The target was the low molecular weight protein-tyrosine-phosphatase of Streptomyces coelicolor.

Target sequence: MTYRVCFVCTGNICRSPMAEAVFRARVEDAGLGHLVEADSAGTGGWHEGEGADPRTEAVLADHGYGLDHAARQFQQSWFSRLDLVVALDAGHLRALRRLAPTERDAAKVRLLRSYDPAVAGGDLDVPDPYYGGRDGFEECLEMVEAASTGLLAAVREQVEGRAA

Starting nanobody, numbered sequentially along the chain: QVQLQESGGGLVQPGGSLRLSCAASGFTIDKYVMYWVRQAPEKGLEWVSTILNENGLKYYKDSVKGRFTVSRDNAKNTLYLQMNSLKPEDAAQYYCAALKVSLSSTTTYRGQGTQVTVSS

Predicted complex (target, then binder):
């Protein structure tokens, strides 16, 4: 009985693989690796089968995160197997909720930065770093790290509440 | 009435140390994810550290790892940040924050902050 979390951005090569790698590390730190599974996907499929962007890989490696990744397009049928779908920006949130077959499935979709206390009443988007320089990928990682601690706490509460 | 009150800021020389405290009232911190965030002049809020429970998981922004230590004392309902080897770039208003996350909502409380100034 695993709790399944999927991170979703557009192409599944920059933001969502980064979020997957960081969150998996948080899950492992918490000793929850056999109760929680994390993966990622894109709203588009044009990078299907590709690895993560080399800049994503470099930033993750520089900060001690591992990633073994092949890009995939998020499928409507996955809602039935997923417990939480984490959108990286408002556009991803809207697209995923429109794709969801039911209101119950749509309610599974949450913004990543809704778990970040530093974003008080502000912009909940993780900006797409693709067209920026290396600093954009470092900033993306910092946003992901900040939000992942709140996300871990929310997921931990769910799985520990069910562990009976 | 929910309140977070930071204290312990001040002026310190580079390489010095400060210990920040954040006293909570109106709620118990053991049920919350507790954070330190900071804001330098003309900058946005920046995440510094997270503590998920008093004996467990602590996370830090890379630039403060090894220099800062977050802790909590649930009996005193207080969060702490020990800051060692302070640098000029650490100068900021420091805020503690509490986040309660549920299936359908996120509630955040934040204090008014305490100023840390680092200068020679």
């Amino acid at each position: 009985m695993t709790y399944r979390v999927c991170f979703v951005c557009t192409g599944n090569i920059c933001r969502s693989p980064m979020a997957e790698a960081v969150f998996r590390a948080r899950v492992e730190d918490a000793g929850l690796g056999h109760l929680v599974e994390a993966d990622s996907a894109g709203t588009g499929g044009w990078h299907e089968g590709e690895g993560a962007d080399p800049r994503t890989e470099a930033v993750l490696a520089d900060h001690g995160y591992g990633l073994d990744h092949a890009a995939r397009q998020f499928q409507q049928s996955w809602f039935s197997r997923l417990d939480l779908v984490v959108a990286l920006d408002a556009g991803h949130l809207r697209a995923l909720r429109r794709l969801a077959p039911t209101e119950r499935d749509a309610a599974k979709v949450r913004l990543l930065r809704s778990y970040d206390p530093a974003v008080a009443g502000g912009d909940l988007d993780v900006p797409d770093p693709y067209y920026g320089g290396r600093d954009g990928f470092e900033e993306c990682l910092e946003m992901v790290e900040a939000a992942s601690t709140g996300l871990l706490a929310a997921v931990r509460e769910q799985v520990e509440g069910r562990a009976a | 009435q929910v309140q977070l009150q930071e204290s312990g800021g001040g002026l310190v020389q580079p390489g010095g140390s400060l210990r920040l405290s954040c006293a909570a009232s109106g709620f118990t911190i053991d049920k919350y994810v507790m954070y330190w965030v900071r804001q330098a002049p003309e900058k946005g809020l920046e995440w510094v550290s997270t503590i998920l429970n008093e004996n467990g998981l602590k996370y830090y922004k890379d630039s403060v790892k090894g220099r800062f230590t977050v802790s909590r004392d649930n009996a005193k309902n207080t969060l702490y940040l020990q800051m060692n080897s302070l640098k000029p770039e650490d100068a900021a208003q420091y805020y503690c924050a509490a986040l309660k996350v549920s299936l359908s909502s996120t509630t955040t409380y934040r204090g008014q902050g305490t100023q840390v100034t680092v200068s020679s």

All structures and effects were computational predictions, and none was confirmed by experiment.

The first trial, E54R + T106Q, had a slightly positive predicted effect. In the binder's CDR2 loop, Glu54 had made no lasting contact, whereas Arg54 formed salt bridges with target Glu157 and Glu160, despite the like charge of nearby Arg156. In CDR3, Thr106 had only grazed target Ser114, and the longer Gln106 rested against both Ser114 and Tyr115. Neither swap could be credited alone, and both entered the parent sequence, the running best against which each trial was compared.

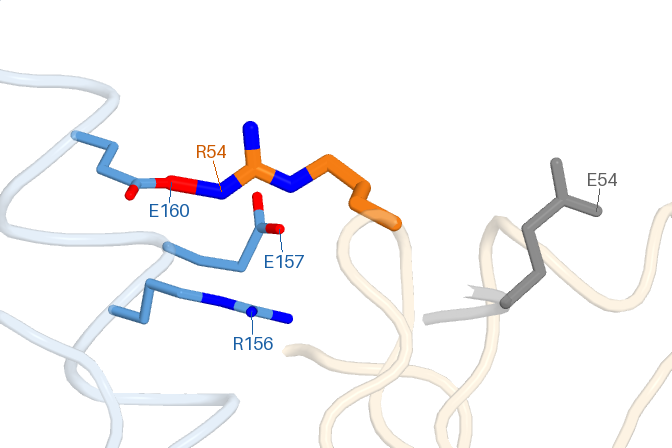
E54R near target Arg156, Glu157 and Glu160, with the old binder laid onto the new pose, the old side chain gray, the new one orange and the target's residues blue. The close-ups each come from a single predicted structure, whose polar contacts are dashed; the text follows the consensus of the predictions, so the two can differ.

In the second trial, T108Y was predicted to be beneficial. Thr108 in CDR3 had lacked a steady partner. Tyr108 lay against target Tyr115 and Pro117 and hydrogen-bonded to the backbone of Ser114, Tyr115 and Asp116. Its ring probably spanned a gap that threonine could not, bringing a hydroxyl within reach of the target's main chain. The swap was retained.

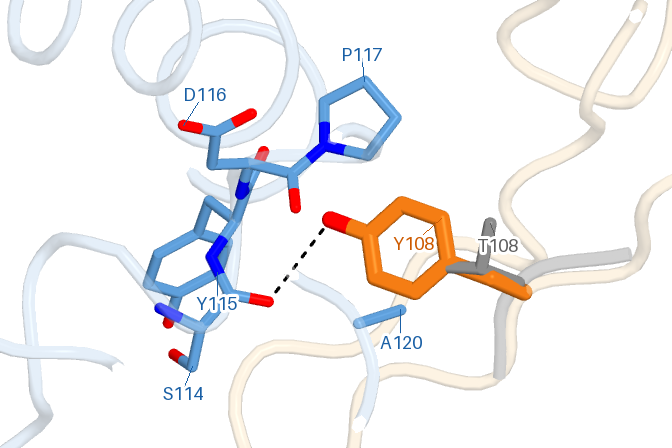
T108Y beside target Ser114, Tyr115, Asp116 and Pro117.

The third trial combined R54D + Y108K, and the predicted effect was negative. Binder Asp54 gave up the arginine's salt bridges and placed a negative charge near target Glu157. Binder Lys108 still bonded to the target backbone, at Arg113, Ser114 and Asp116, and still touched Pro117. Charge repulsion and loss of the aromatic ring were both plausible causes. The parent sequence stayed as it was.

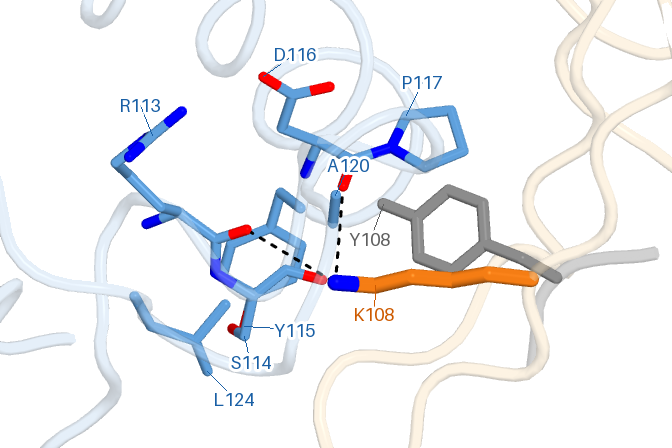
Y108K with the target stretch from Arg113 to Pro117.

Y59N, the fourth trial, was predicted to be strongly deleterious and was dropped. Tyr59 in CDR2 had leaned on target Arg26 and hydrogen-bonded to Asp29. The variant could not be placed reliably on the target, so its contacts were unknown. Asparagine can also form hydrogen bonds, but presumably lacked the reach and flat surface needed to engage both helical residues.

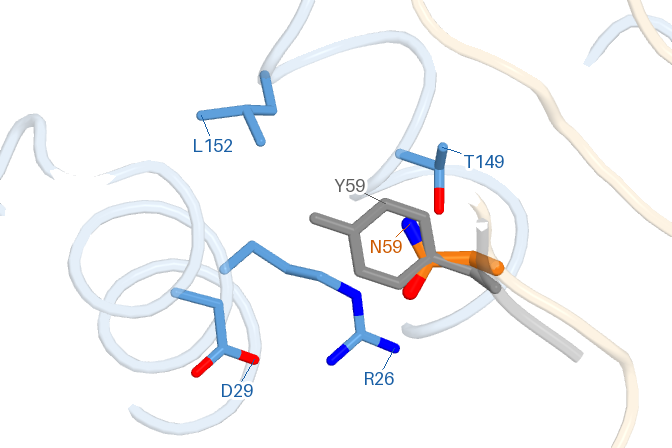
Y59N with target Arg26, Asp29, Thr149 and Leu152.

For T50W + L52E, in the fifth trial, the predicted effect was strongly negative. In CDR2, Thr50 had touched and hydrogen-bonded to target Thr149, while Leu52 had brushed target Thr149, Leu152, Ala153 and Arg156. No dependable model of the new complex emerged. A bulky tryptophan may have crowded the helix, or glutamate may have been poorly suited to its partly nonpolar face. Neither swap was kept.

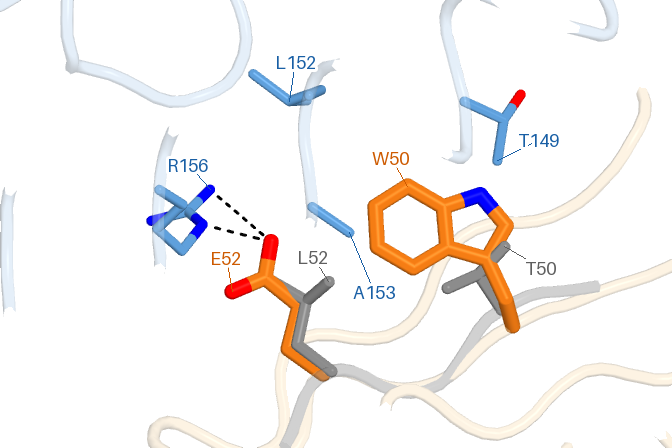
T50W + L52E near target Thr149, Leu152, Ala153 and Arg156, with the old binder laid onto the new pose.

The sixth trial introduced T50Q + N55Q, with a positive predicted effect. Binder Gln50 preserved the hydrogen bond to target Thr149 and also reached the backbone of Glu145. Binder Gln55 kept the bond that asparagine had made to target Arg156, adding packing and a backbone hydrogen bond at Ala30. Nearby, binder Trp47 gained a bond to the backbone of target Glu142. Longer polar side chains appeared to suit this surface, although the trial did not separate their contributions. Both joined the parent sequence.

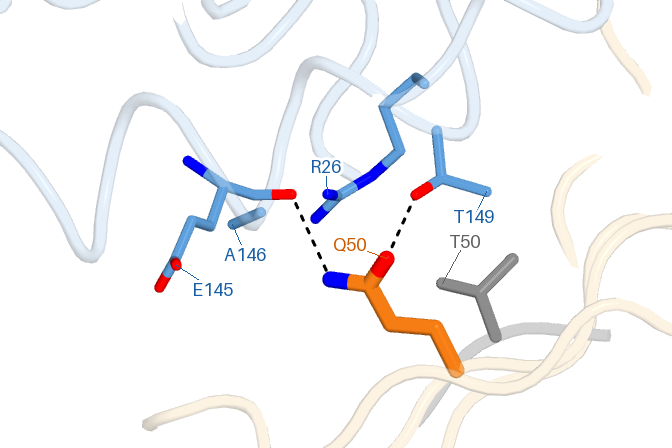
T50Q among target Arg26, Glu145, Ala146 and Thr149.

The CDR3 swaps V101P + S104T were predicted to be beneficial in the seventh trial. Pro101 covered target Ala153 and Ala154, as valine had, while Thr104 settled against target Arg110, which serine had scarcely reached. Binder Gln106 also gained hydrogen bonds to target Ser114. Proline may have stiffened the loop, or threonine's extra methyl group may have improved the fit. The pair was carried forward.

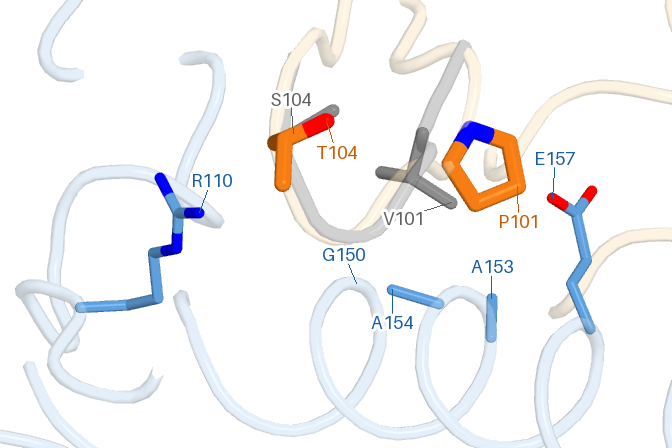
V101P + S104T with target Arg110, Ala153 and Ala154.

The eighth trial, Q50V + Y108T, had a strongly negative predicted effect. Binder Val50 touched target Thr149 but could not replace glutamine's hydrogen bonds to that residue and Glu145. Binder Thr108 lost the bond to the backbone of target Ser114 and only skimmed Pro117. The second trial suggested that removing the tyrosine explained part of the decline, but valine's share was uncertain. Both swaps were discarded.

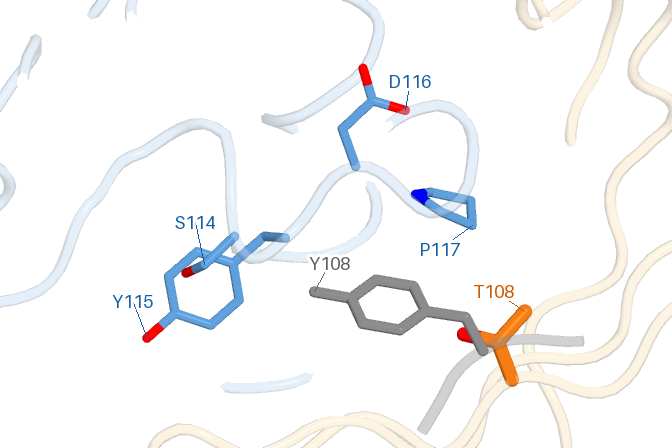
Y108T beside target Ser114, Tyr115, Asp116 and Pro117.

In the ninth trial, V33W + R54Q was predicted to be strongly deleterious and was not adopted. Val33 in CDR1 had sat against target Thr149, and binder Arg54 had lain along target Arg156 while pairing with Glu160. The variant's position on the target was too uncertain to interpret. Tryptophan may have been too large for the space beside the helix, and neutral glutamine could not have maintained the salt bridge.

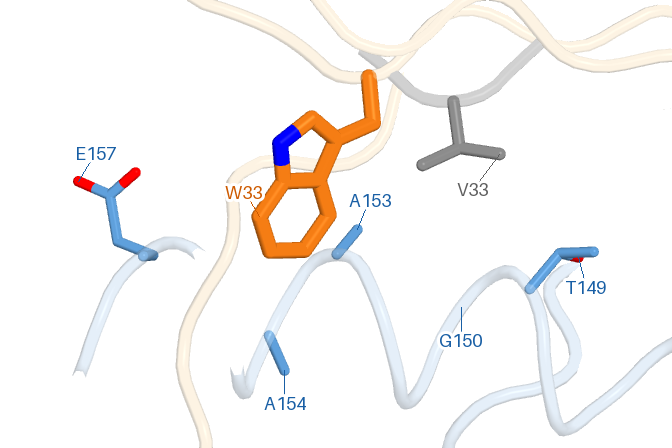
V33W with target Thr149, Gly150, Ala153, Ala154 and Glu157.

The predicted effect of L103W, the tenth trial, was negative. Leu103 in CDR3 had nestled among target Leu84, Ala154 and Gln158. Trp103 retained only Gln158 of these, met target Lys108, and moved its backbone hydrogen bond from target Tyr115 to Arg110. The rigid ring probably fitted the nonpolar recess less well than leucine, which remained in the parent sequence.

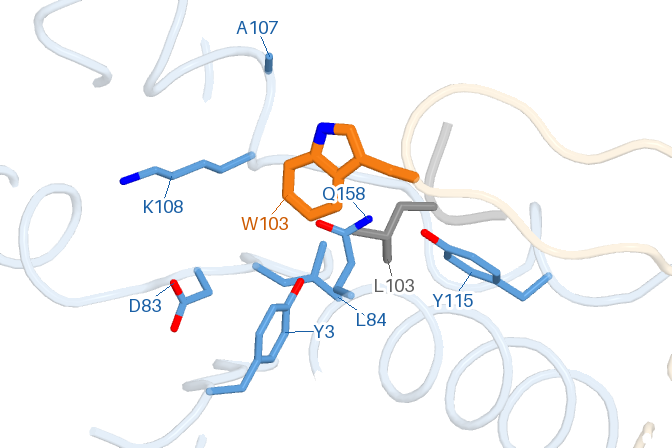
L103W among target Leu84, Lys108, Tyr115 and Gln158.

The eleventh trial made the single reversion Q50T, which was predicted to be deleterious. Binder Thr50 still hydrogen-bonded to target Thr149 but no longer to the backbone of Glu145. Binder Tyr35 and Trp47 also lost their bonds to the target backbone at Ala146 and Glu142, respectively. This isolated a benefit of Gln50, probably arising from its longer reach, and glutamine was kept.

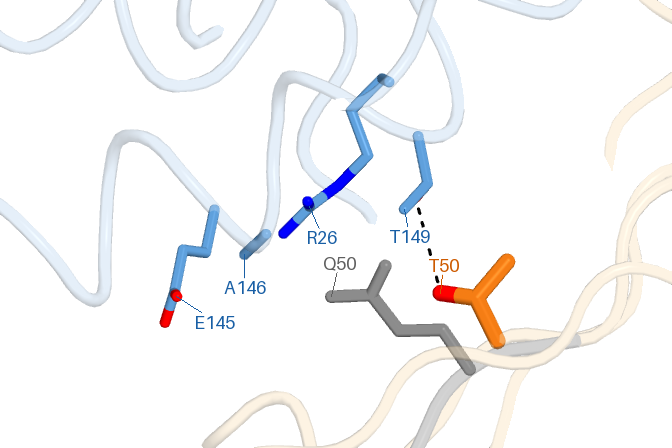
Q50T among target Arg26, Glu145, Ala146 and Thr149.

Y35H + Q106Y was predicted to be roughly neutral in the twelfth trial. His35 in CDR1 stayed against target Pro117 but lacked tyrosine's bond to the Ala146 backbone. Binder Tyr106 exchanged glutamine's hydrogen bonds with target Ser114 for one with Arg110, while lying against Ser114 and Tyr115. Gains and losses may have balanced, or both positions may have been tolerant. The parent sequence was unchanged.

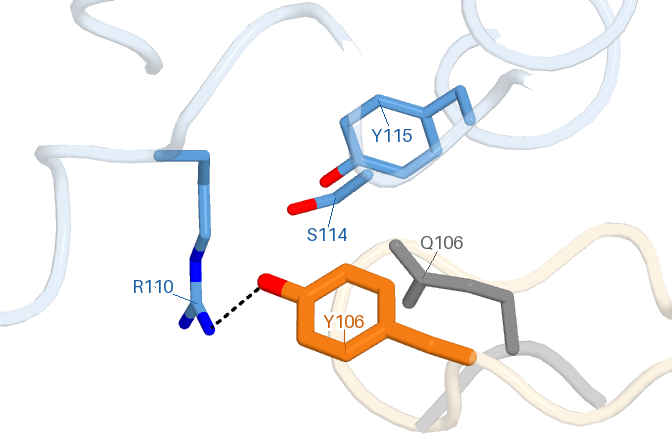
Q106Y beside target Arg110, Ser114 and Tyr115.

The thirteenth trial paired Q50T + Q55D and gave a negative predicted effect. Binder Thr50 again fell short of the backbone of target Glu145. Binder Asp55 formed a salt bridge with target Arg156 but surrendered glutamine's contacts with Ala30. Because Q50T had been deleterious alone, it could have accounted for the result, and the new charge pair apparently did not compensate. Neither swap was retained.

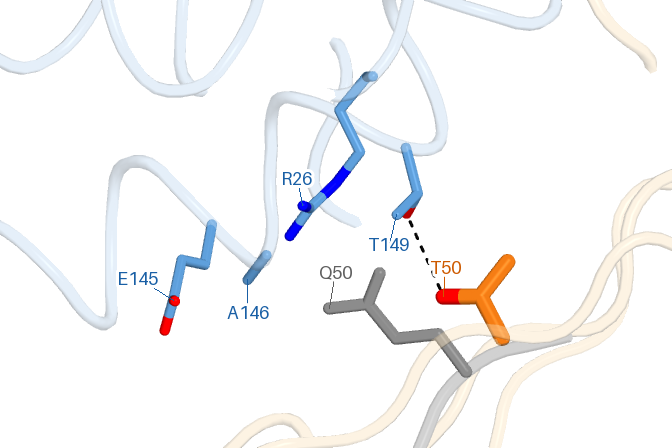
Q50T with target Arg26, Glu145, Ala146 and Thr149.

In the fourteenth trial, the predicted effect of Q55G + P101V was about neutral. Binder Gly55 lost the contacts with target Ala30 and made only glancing contact with Arg156. Binder Val101 remained on target Ala153 and touched Glu157 in place of Ala154. Unless the swaps offset each other, neither Gln55 nor Pro101 was essential, despite the contacts each had made. Both nevertheless stayed in the parent sequence.

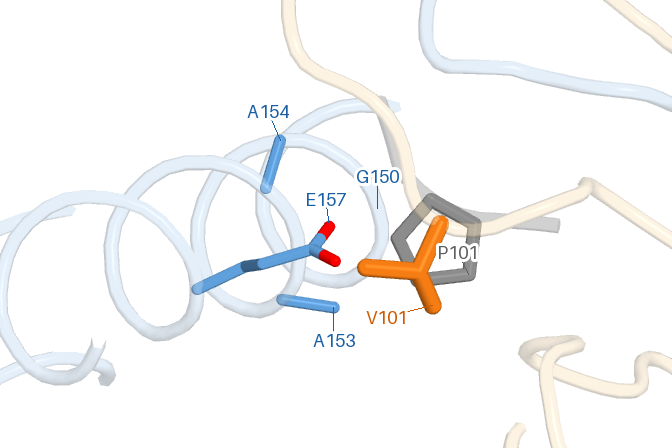
P101V near target Gly150, Ala153, Ala154 and Glu157.

Q50T + Q55G, the fifteenth trial, was predicted to be deleterious and was set aside. Binder Thr50 held target Thr149 but lost Glu145, and binder Gly55 had no persistent partner. As in the other Q50T variants, binder Tyr35 and Trp47 lost their bonds to the target backbone. Since Q55G had been tolerated alongside P101V, position 50 was the likelier cause.

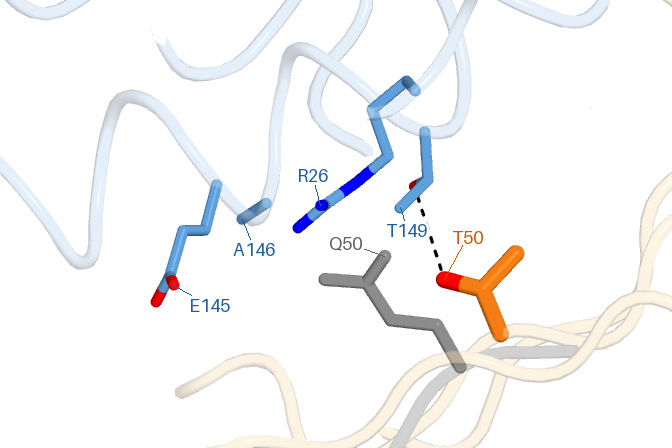
Q50T beside target Arg26, Glu145, Ala146 and Thr149.

The best design overall was the parent sequence from the seventh trial, carrying T50Q + E54R + N55Q + V101P + S104T + T106Q + T108Y. Relative to the start, the combined predicted effect was strongly positive, and the interface was modelled with confidence.

Final sequence: QVQLQESGGGLVQPGGSLRLSCAASGFTIDKYVMYWVRQAPEKGLEWVSQILNRQGLKYYKDSVKGRFTVSRDNAKNTLYLQMNSLKPEDAAQYYCAALKPSLTSQTYYRGQGTQVTVSS

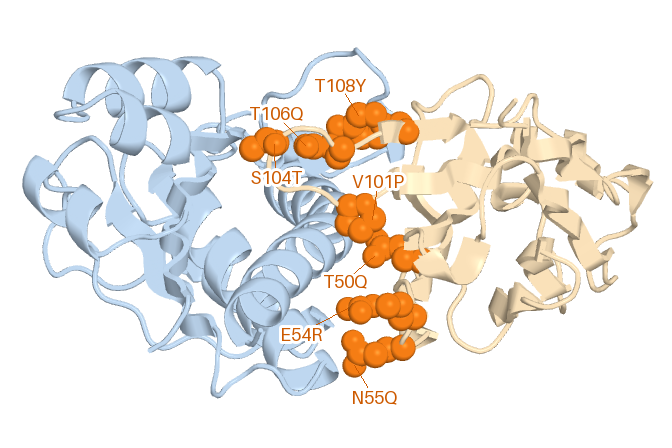
The whole final complex, with the target pale blue, the binder pale orange and the side chains that differ from the start as orange spheres.

Overall, the predictions favored a binder that engaged the target helix from Glu142 to Glu160, the helical patch at Arg26 and Asp29, and the stretch from Ser114 to Pro117. Single swaps gave the firmest support to four binder positions: a long polar glutamine at 50, reaching the helix backbone; tyrosines at 59 and 108, each combining ring packing with hydrogen bonding; and leucine at 103, fitting against target Leu84 and Ala154. Paired swaps pointed less directly to a positive charge at binder position 54, opposite target Glu157 and Glu160, and to modest aliphatic side chains at binder positions 33 and 52. Binder Thr104 belonged to a beneficial pair, while positions 35, 55, 101 and 106 appeared more permissive. The predictions favored avoiding shorter side chains at 50, 59 and 108 and tryptophan at 103 and, on the weaker evidence of pairs, tryptophan at 33 or 50 and acidic residues at 52 or 54.